# Nanobody design review: a bacterial SLH domain-containing protein

The target was a bacterial SLH domain-containing protein, and the sequence used may represent just one of its domains.

Target: MNEERDRFLTEYMGWCWHDYDPDKPLNTYSLEAYVCKKCKGFILGNNDFSVEEDFGKLFVWAEEQDYLTELVRGFEGKDFTDSAQGSLYRNEFADALYEFLKSRNT

Starting nanobody (VHH): EVQLVESGGGLVQPGGSLRLSCAASGRTFNIQIMAWYRQAPGKGRELVAGISNYGRTKYADSVKGRFTISRDNAKNTLYLQMNSLRPEDTAVYYCVALQIDESVEEYTEDSVIEYWGQGTLVTVSS

Predicted structure:
């Protein structure tokens, strides 16, 4: 997990990077949930873009941005769900996106 | 006061697919998390998948890669796409909506307001 990268990407997409105590869940039948101190949302945690489920949201968002077309095309043919290399590819995409977006802010 | 109505359950052969739906009505604007739980005969209720209004999802390990939770906020509808079904997926599936009581300063498990649907039976059998 790369917290600095994933926080930047989450906030860039316009989402809250939640502030909560991971040791104090509101546990409802094994679903661990929290209240964010910043947005007051009832939430399930922060994004980890190395994880397939969270990565999918990042990739769909990126596909919707016209200025990211060449970056997204650079990963055509990479299987983000591959059991052996999927996590590597997800991290490579997230890292590339982070560096690209960070360079636009300078 | 929130009412939840599940649909889409039924009998399916192993390897098949089903799509469950859950329509929410009433005071739905404060629903922040929706989830599917299931209960097999003689077992306790277990989490299948959850989704927040911010798009964060969680899945039980037993269903990862086979089931997909999604939510249409405009229709106040929760979905569960179930693929590659197995006999051990046989259960009553419940739609659940969760709110937090906003009137309190400190939140506890008693601050979580739960709404449960009636359940829809999924049977996976040859």

The site combined strands and loops with the edge of a helix. With each chain numbered sequentially rather than by an antibody scheme, target Phe42 and Leu44 formed a hydrophobic patch under the binder's CDR loops. Target Tyr29 and Leu31 met the framework, while target Asp54 offered a negative charge to CDR2. All structures and binding outcomes here were computed, not measured.

## G55D

With the starting design as the baseline, aspartate replaced binder Gly55, a CDR2 residue that grazed target Lys57. The variant was predicted to bind more weakly and could not be placed reliably on the target. A nearby lysine was apparently not enough to make an acid useful here.

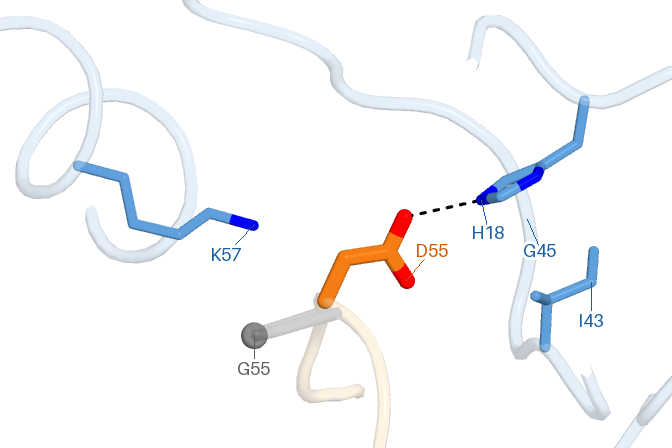
G55D near target His18 and Lys57, with the old side chain in gray, the new one in orange and target residues in blue. Each close-up shows one of several predicted models, with close polar atoms joined by dashes; the description keeps to bonds found in a majority of the models.

## I33V, G55E and E109Y

This variant changed binder Ile33, which lay against target Phe42 and Leu44, Gly55 beside target Lys57, and Glu109, which rested on target Asn27. The modelled interface deteriorated, leaving no trustworthy binding geometry. Shortening Ile33 may have loosened the hydrophobic packing, but the effects could not be separated.

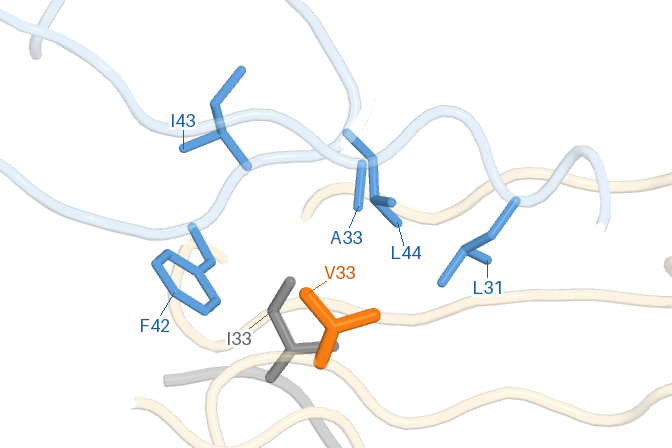
I33V beside target Leu31, Phe42 and Leu44.

## T57N

Binder Thr57, in marginal contact with target Glu53, became asparagine. Predicted binding weakened. The variant's placement was uncertain, though threonine's branched side chain may have helped shape this stretch of CDR2.

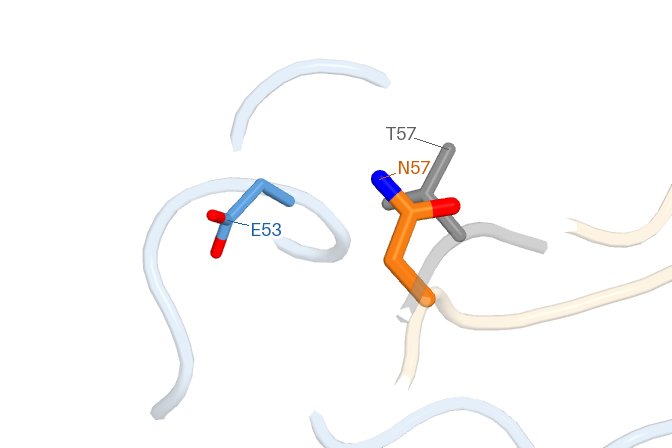
T57N next to target Glu53.

## I100V

In CDR3, binder Ile100 packed against target Val35 and Phe42 and was shortened to valine. The modelled interface deteriorated, and no dependable complex emerged. Valine is also hydrophobic, so the likely problem was its shorter reach.

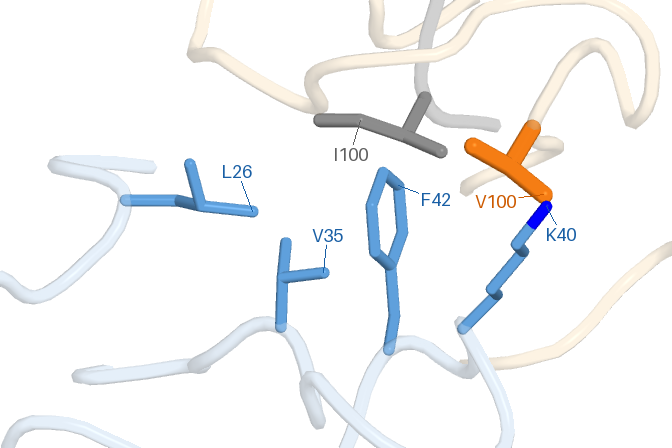
I100V with target Val35, Lys40 and Phe42.

## R56N

Asparagine replaced binder Arg56, which lay along target Leu44 and Asn46, hydrogen-bonded to the latter's backbone and formed a salt bridge with target Asp54. This variant was predicted to bind more weakly. Its contacts were unresolved, but a short, neutral side chain could not have kept the salt bridge, a plausible cause of the loss.

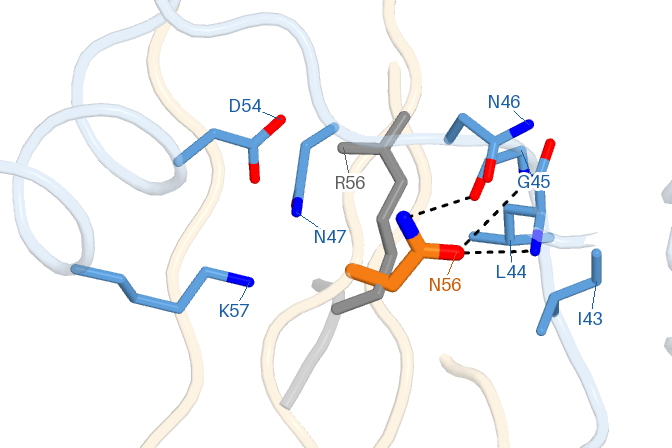
R56N facing target Leu44, Asn46 and Asp54.

## T108M

Binder Thr108 only brushed target Leu26 before being changed to methionine. Weaker binding was predicted, with no well-defined orientation. The longer hydrophobic side chain may have been hard to accommodate in this part of CDR3.

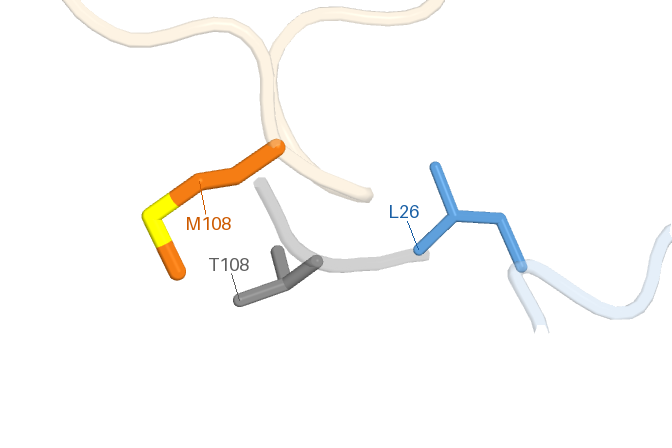
T108M near target Leu26, with the variant superimposed on the earlier design's pose.

## E109Y

Tyrosine was now introduced alone at binder Glu109, which touched target Asn27. The modelled interface deteriorated, and the new contacts could not be established. A bulky ring perhaps fitted poorly against this target loop, which may also have hurt the earlier triple variant.

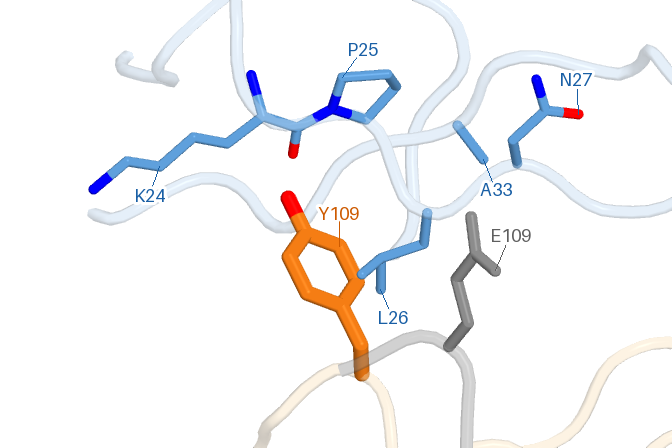
E109Y by target Lys24 and Asn27, with the variant overlaid on the earlier design's pose.

## Y107P

Binder Tyr107, which leaned on target Val35, became proline. The variant was predicted to bind more tightly and became the baseline.

Pro107 packed against target Lys40, and the interface shifted elsewhere. Binder Tyr37 moved its hydrogen bond from the backbone of target Thr28 to that of Tyr29, and the backbone of binder Arg45 also bonded to target Tyr29. Binder Arg56 gained a hydrogen bond to the target Leu44 backbone, while binder Ile100 left target Val35. Proline restricts backbone motion and may have held CDR3 in a shape that seated the whole nanobody better.

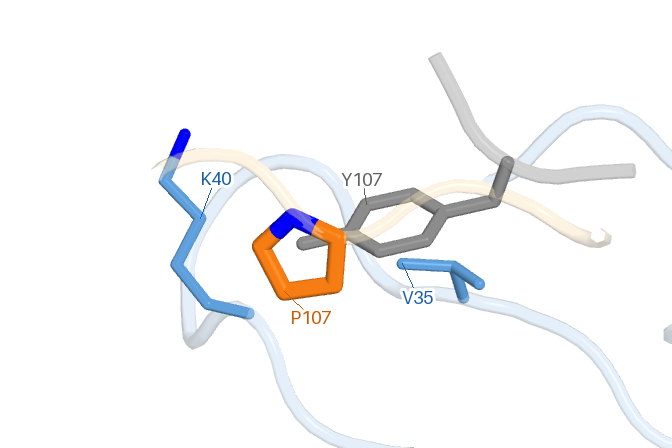
Y107P with target Val35 and Lys40, the old binder superimposed on the new pose.

## E109P

Proline next replaced binder Glu109, which now touched target Lys24 and shared a backbone-to-backbone hydrogen bond with target Asn27. Predicted binding was essentially unchanged, so the baseline stood. Pro109 kept both interactions and added packing on target Pro25 and Leu26, suggesting that neither the charge nor the extra contact was decisive.

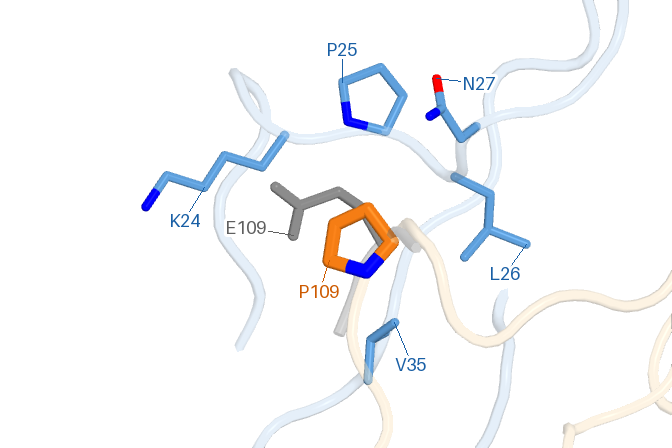
E109P along the target loop from Lys24 to Asn27.

## T108N

Binder Thr108, at the fringe of target Leu26 and Val35, was changed to asparagine. The modelled interface held steady, and threonine was retained. Asparagine made the same glancing contacts, so a small polar residue seemed sufficient.

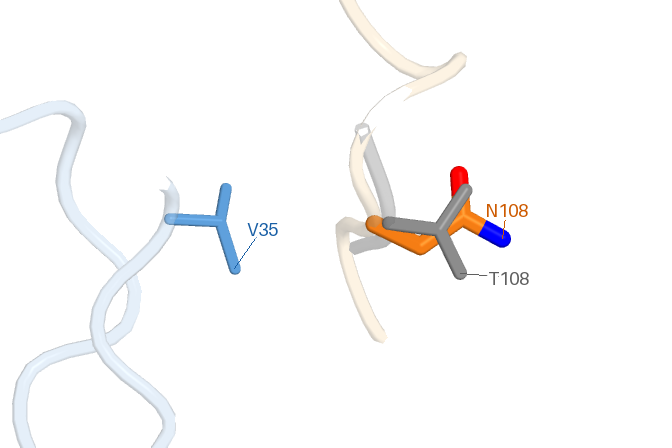
T108N near target Val35.

## G55P

Binder Gly55, still skimming target Lys57, became proline. The modelled interface improved, and the change joined Y107P in the baseline. Pro55 packed against that lysine and hydrogen-bonded to it through its own backbone. The ring probably steadied the CDR2 turn with a carbonyl facing the lysine's amino group.

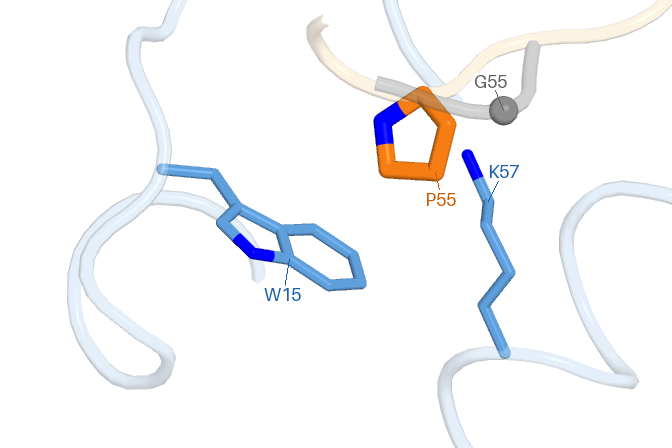
G55P beside target Trp15 and Lys57.

## P55L

Leucine replaced binder Pro55, which had both packing and a backbone hydrogen bond with target Lys57. This variant was predicted to bind more weakly and was dropped.

Leu55 kept the packing, while the hydrogen bond passed to the backbone of binder Tyr54. Binder Tyr37 and Thr57 gained hydrogen bonds to target Thr28 and Glu53, respectively. However, binder Glu106 lost its salt bridge with target Lys40, and binder Glu109 lost hold of target Lys24 and Asn27. A looser CDR2 turn may have shifted the binder at CDR3's expense.

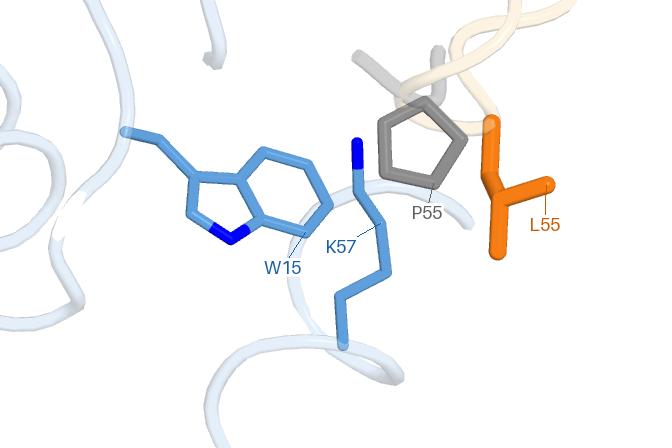
P55L with target Trp15 and Lys57.

## E109P alongside Pro55

Binder Glu109, still against target Lys24 and backbone-bonded to target Asn27, was changed to proline in the updated baseline. No appreciable difference in binding was predicted, and glutamate stayed. Both contacts survived, consistent with backbone position mattering more than charge.

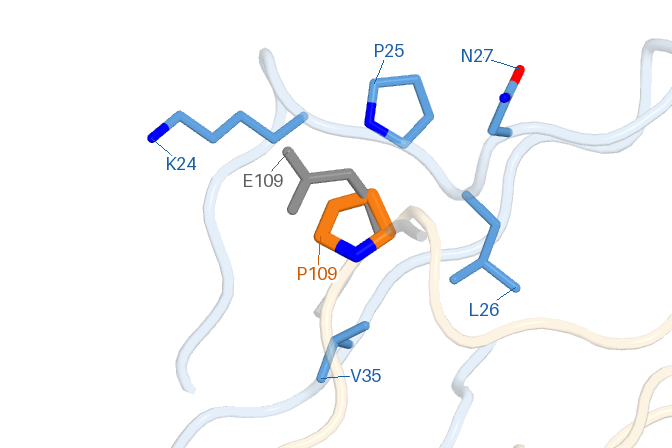
E109P near target Lys24, Pro25, Leu26 and Asn27.

## P107L

Binder Pro107, resting on target Lys40, was exchanged for leucine. The modelled interface deteriorated sharply, and no reliable arrangement remained. Since tyrosine had also fared worse than proline, this position probably depended on backbone shape more than hydrophobic bulk.

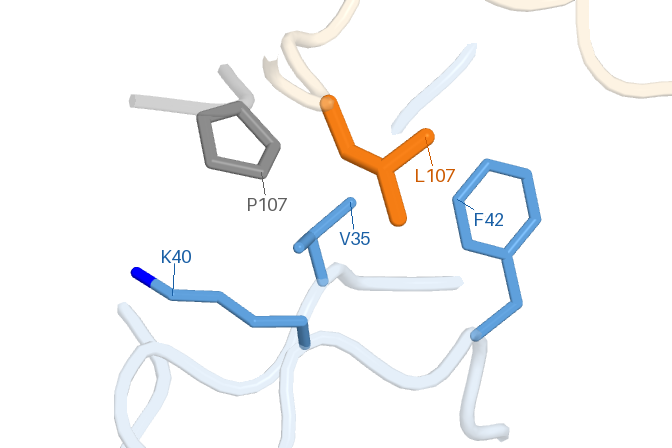
P107L beside target Val35, Lys40 and Phe42.

## T108N alongside Pro55

Asparagine was retried at binder Thr108, which lightly touched target Leu26 and Val35. Predicted binding stayed about level, and the change was not adopted. The contacts remained faint, as expected of a peripheral position.

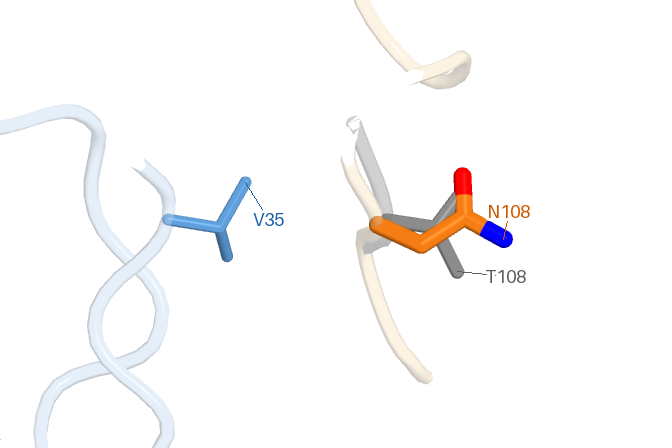
T108N next to target Val35.

## R56N, T108L and E114N

These changes replaced binder Arg56, which ran along target Leu44 to Asn46 and paired with target Asp54, Thr108 near target Leu26 and Val35, and Glu114 on target Thr28. The variant was predicted to bind far more weakly and had no credible placement. R56N had been unfavorable alone and T108L resembled T108M, but each change's share of this loss was unknown.

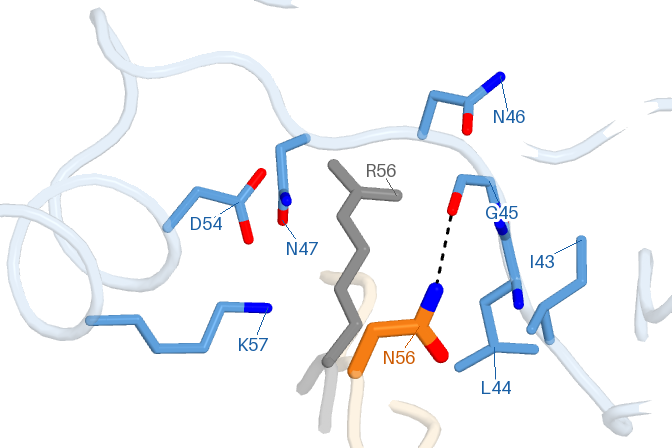
R56N among target Leu44, Gly45, Asn46 and Asp54.

## E109R

Arginine took the place of binder Glu109, which touched target Lys24 and was backbone-bonded to target Asn27. The modelled interface deteriorated, so the baseline was kept. Arg109 only skimmed target Leu26 to Thr28. Binder Tyr54 and Lys58 gained some packing, but binder Glu106 lost its salt bridge with target Lys40 and binder Val112 left target Thr28. A long, positive side chain near target Lys24 may have pushed CDR3 away.

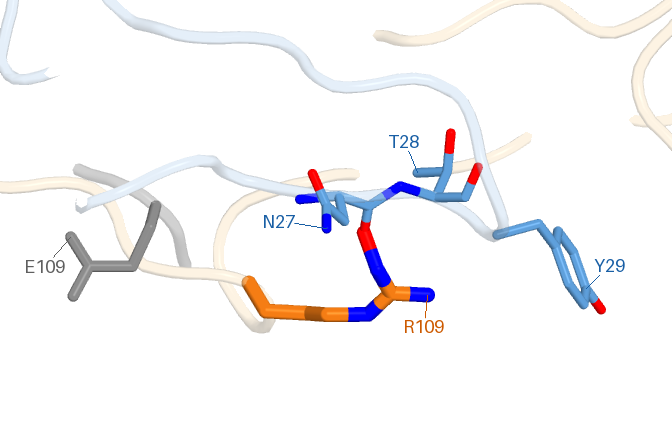
E109R near target Asn27, Thr28 and Tyr29, with the old binder overlaid on the new pose.

## Y54D, R56K and V112A

Binder Tyr54, against target His18, Cys39 and Ile43, became aspartate. Binder Arg56, bonded to the target Leu44 and Asn46 backbones and salt-bridged to target Asp54, became lysine. Binder Val112, on target Thr28 and Phe42, became alanine. Tighter binding was predicted, and all three entered the baseline.

The binder's new Asp54 hydrogen-bonded to target His18. Lys56 gave up the backbone bonds but kept the salt bridge and the packing along target Leu44 to Asn46, while Ala112 touched only target Phe42. Binder Gln32 reached target Gly41, binder Ile33 reached target Leu31, and the binder Thr57 backbone bonded to target Glu53, which binder Tyr59 no longer touched. Smaller side chains may have allowed closer seating with the charge pair intact, though no single change could be credited.

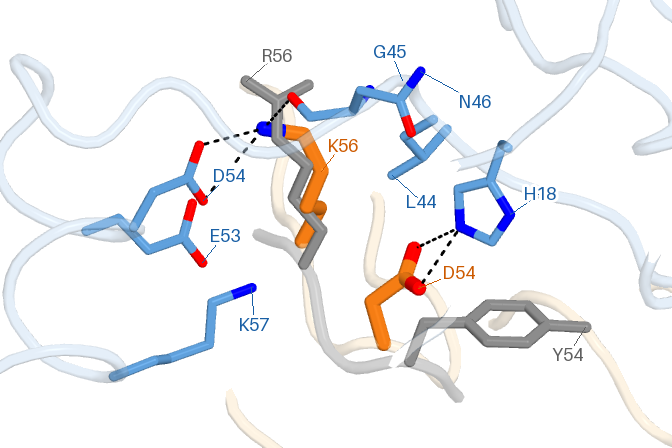
R56K and Y54D with target His18, Leu44, Asn46 and Asp54.

## E114A

Binder Glu114, lying against target Thr28, was trimmed to alanine. Predicted binding hardly moved, and glutamate remained. Ala114 touched target Tyr29 instead, and binder Gln32 slipped off target Gly41, so the charge seemed dispensable.

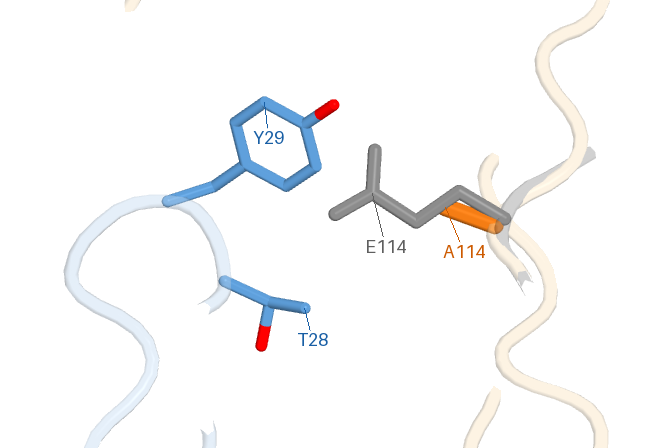
E114A beside target Thr28 and Tyr29.

## The final design and what the predictions favored

The best design carried Y54D, G55P, R56K, Y107P and V112A. It was predicted to bind far more tightly than the start, with a confidently modelled interface.

Final nanobody: EVQLVESGGGLVQPGGSLRLSCAASGRTFNIQIMAWYRQAPGKGRELVAGISNDPKTKYADSVKGRFTISRDNAKNTLYLQMNSLRPEDTAVYYCVALQIDESVEEPTEDSAIEYWGQGTLVTVSS

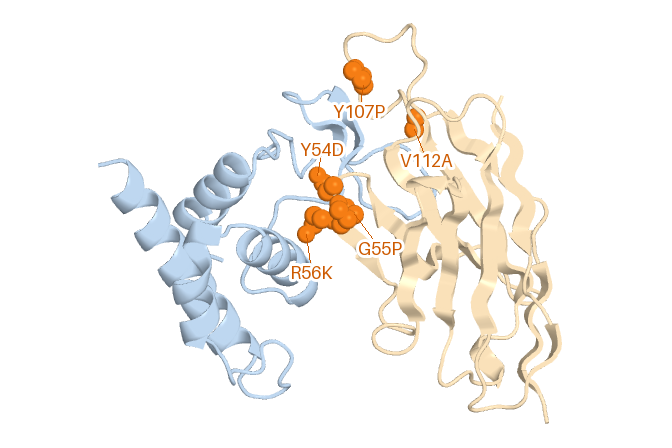
The whole final complex, with the target in pale blue, the binder in pale orange and side chains that differ from the start as orange spheres.

The predictions favored hydrophobic cover for target Phe42 and Leu44, supplied by binder Ile33, Leu98 and Ile100, with framework Tyr37, Arg45 and Leu47 meeting target Tyr29 and Leu31. In CDR2, they favored proline at 55 against target Lys57, a long positive side chain at 56 for target Asp54, and threonine at 57 beside target Glu53. In CDR3, they favored proline at 107 against target Lys40, a small polar residue at 108, and glutamate or proline at 109, keeping the backbone bond to target Asn27. Binder Asp54, Lys56 and Ala112 were supported only as a set.

The modelled results argued against shortening binder Ile100, an acid or leucine at 55, asparagine at 56 or 57, bulky hydrophobic residues at 107 or 108, and tyrosine or arginine at 109.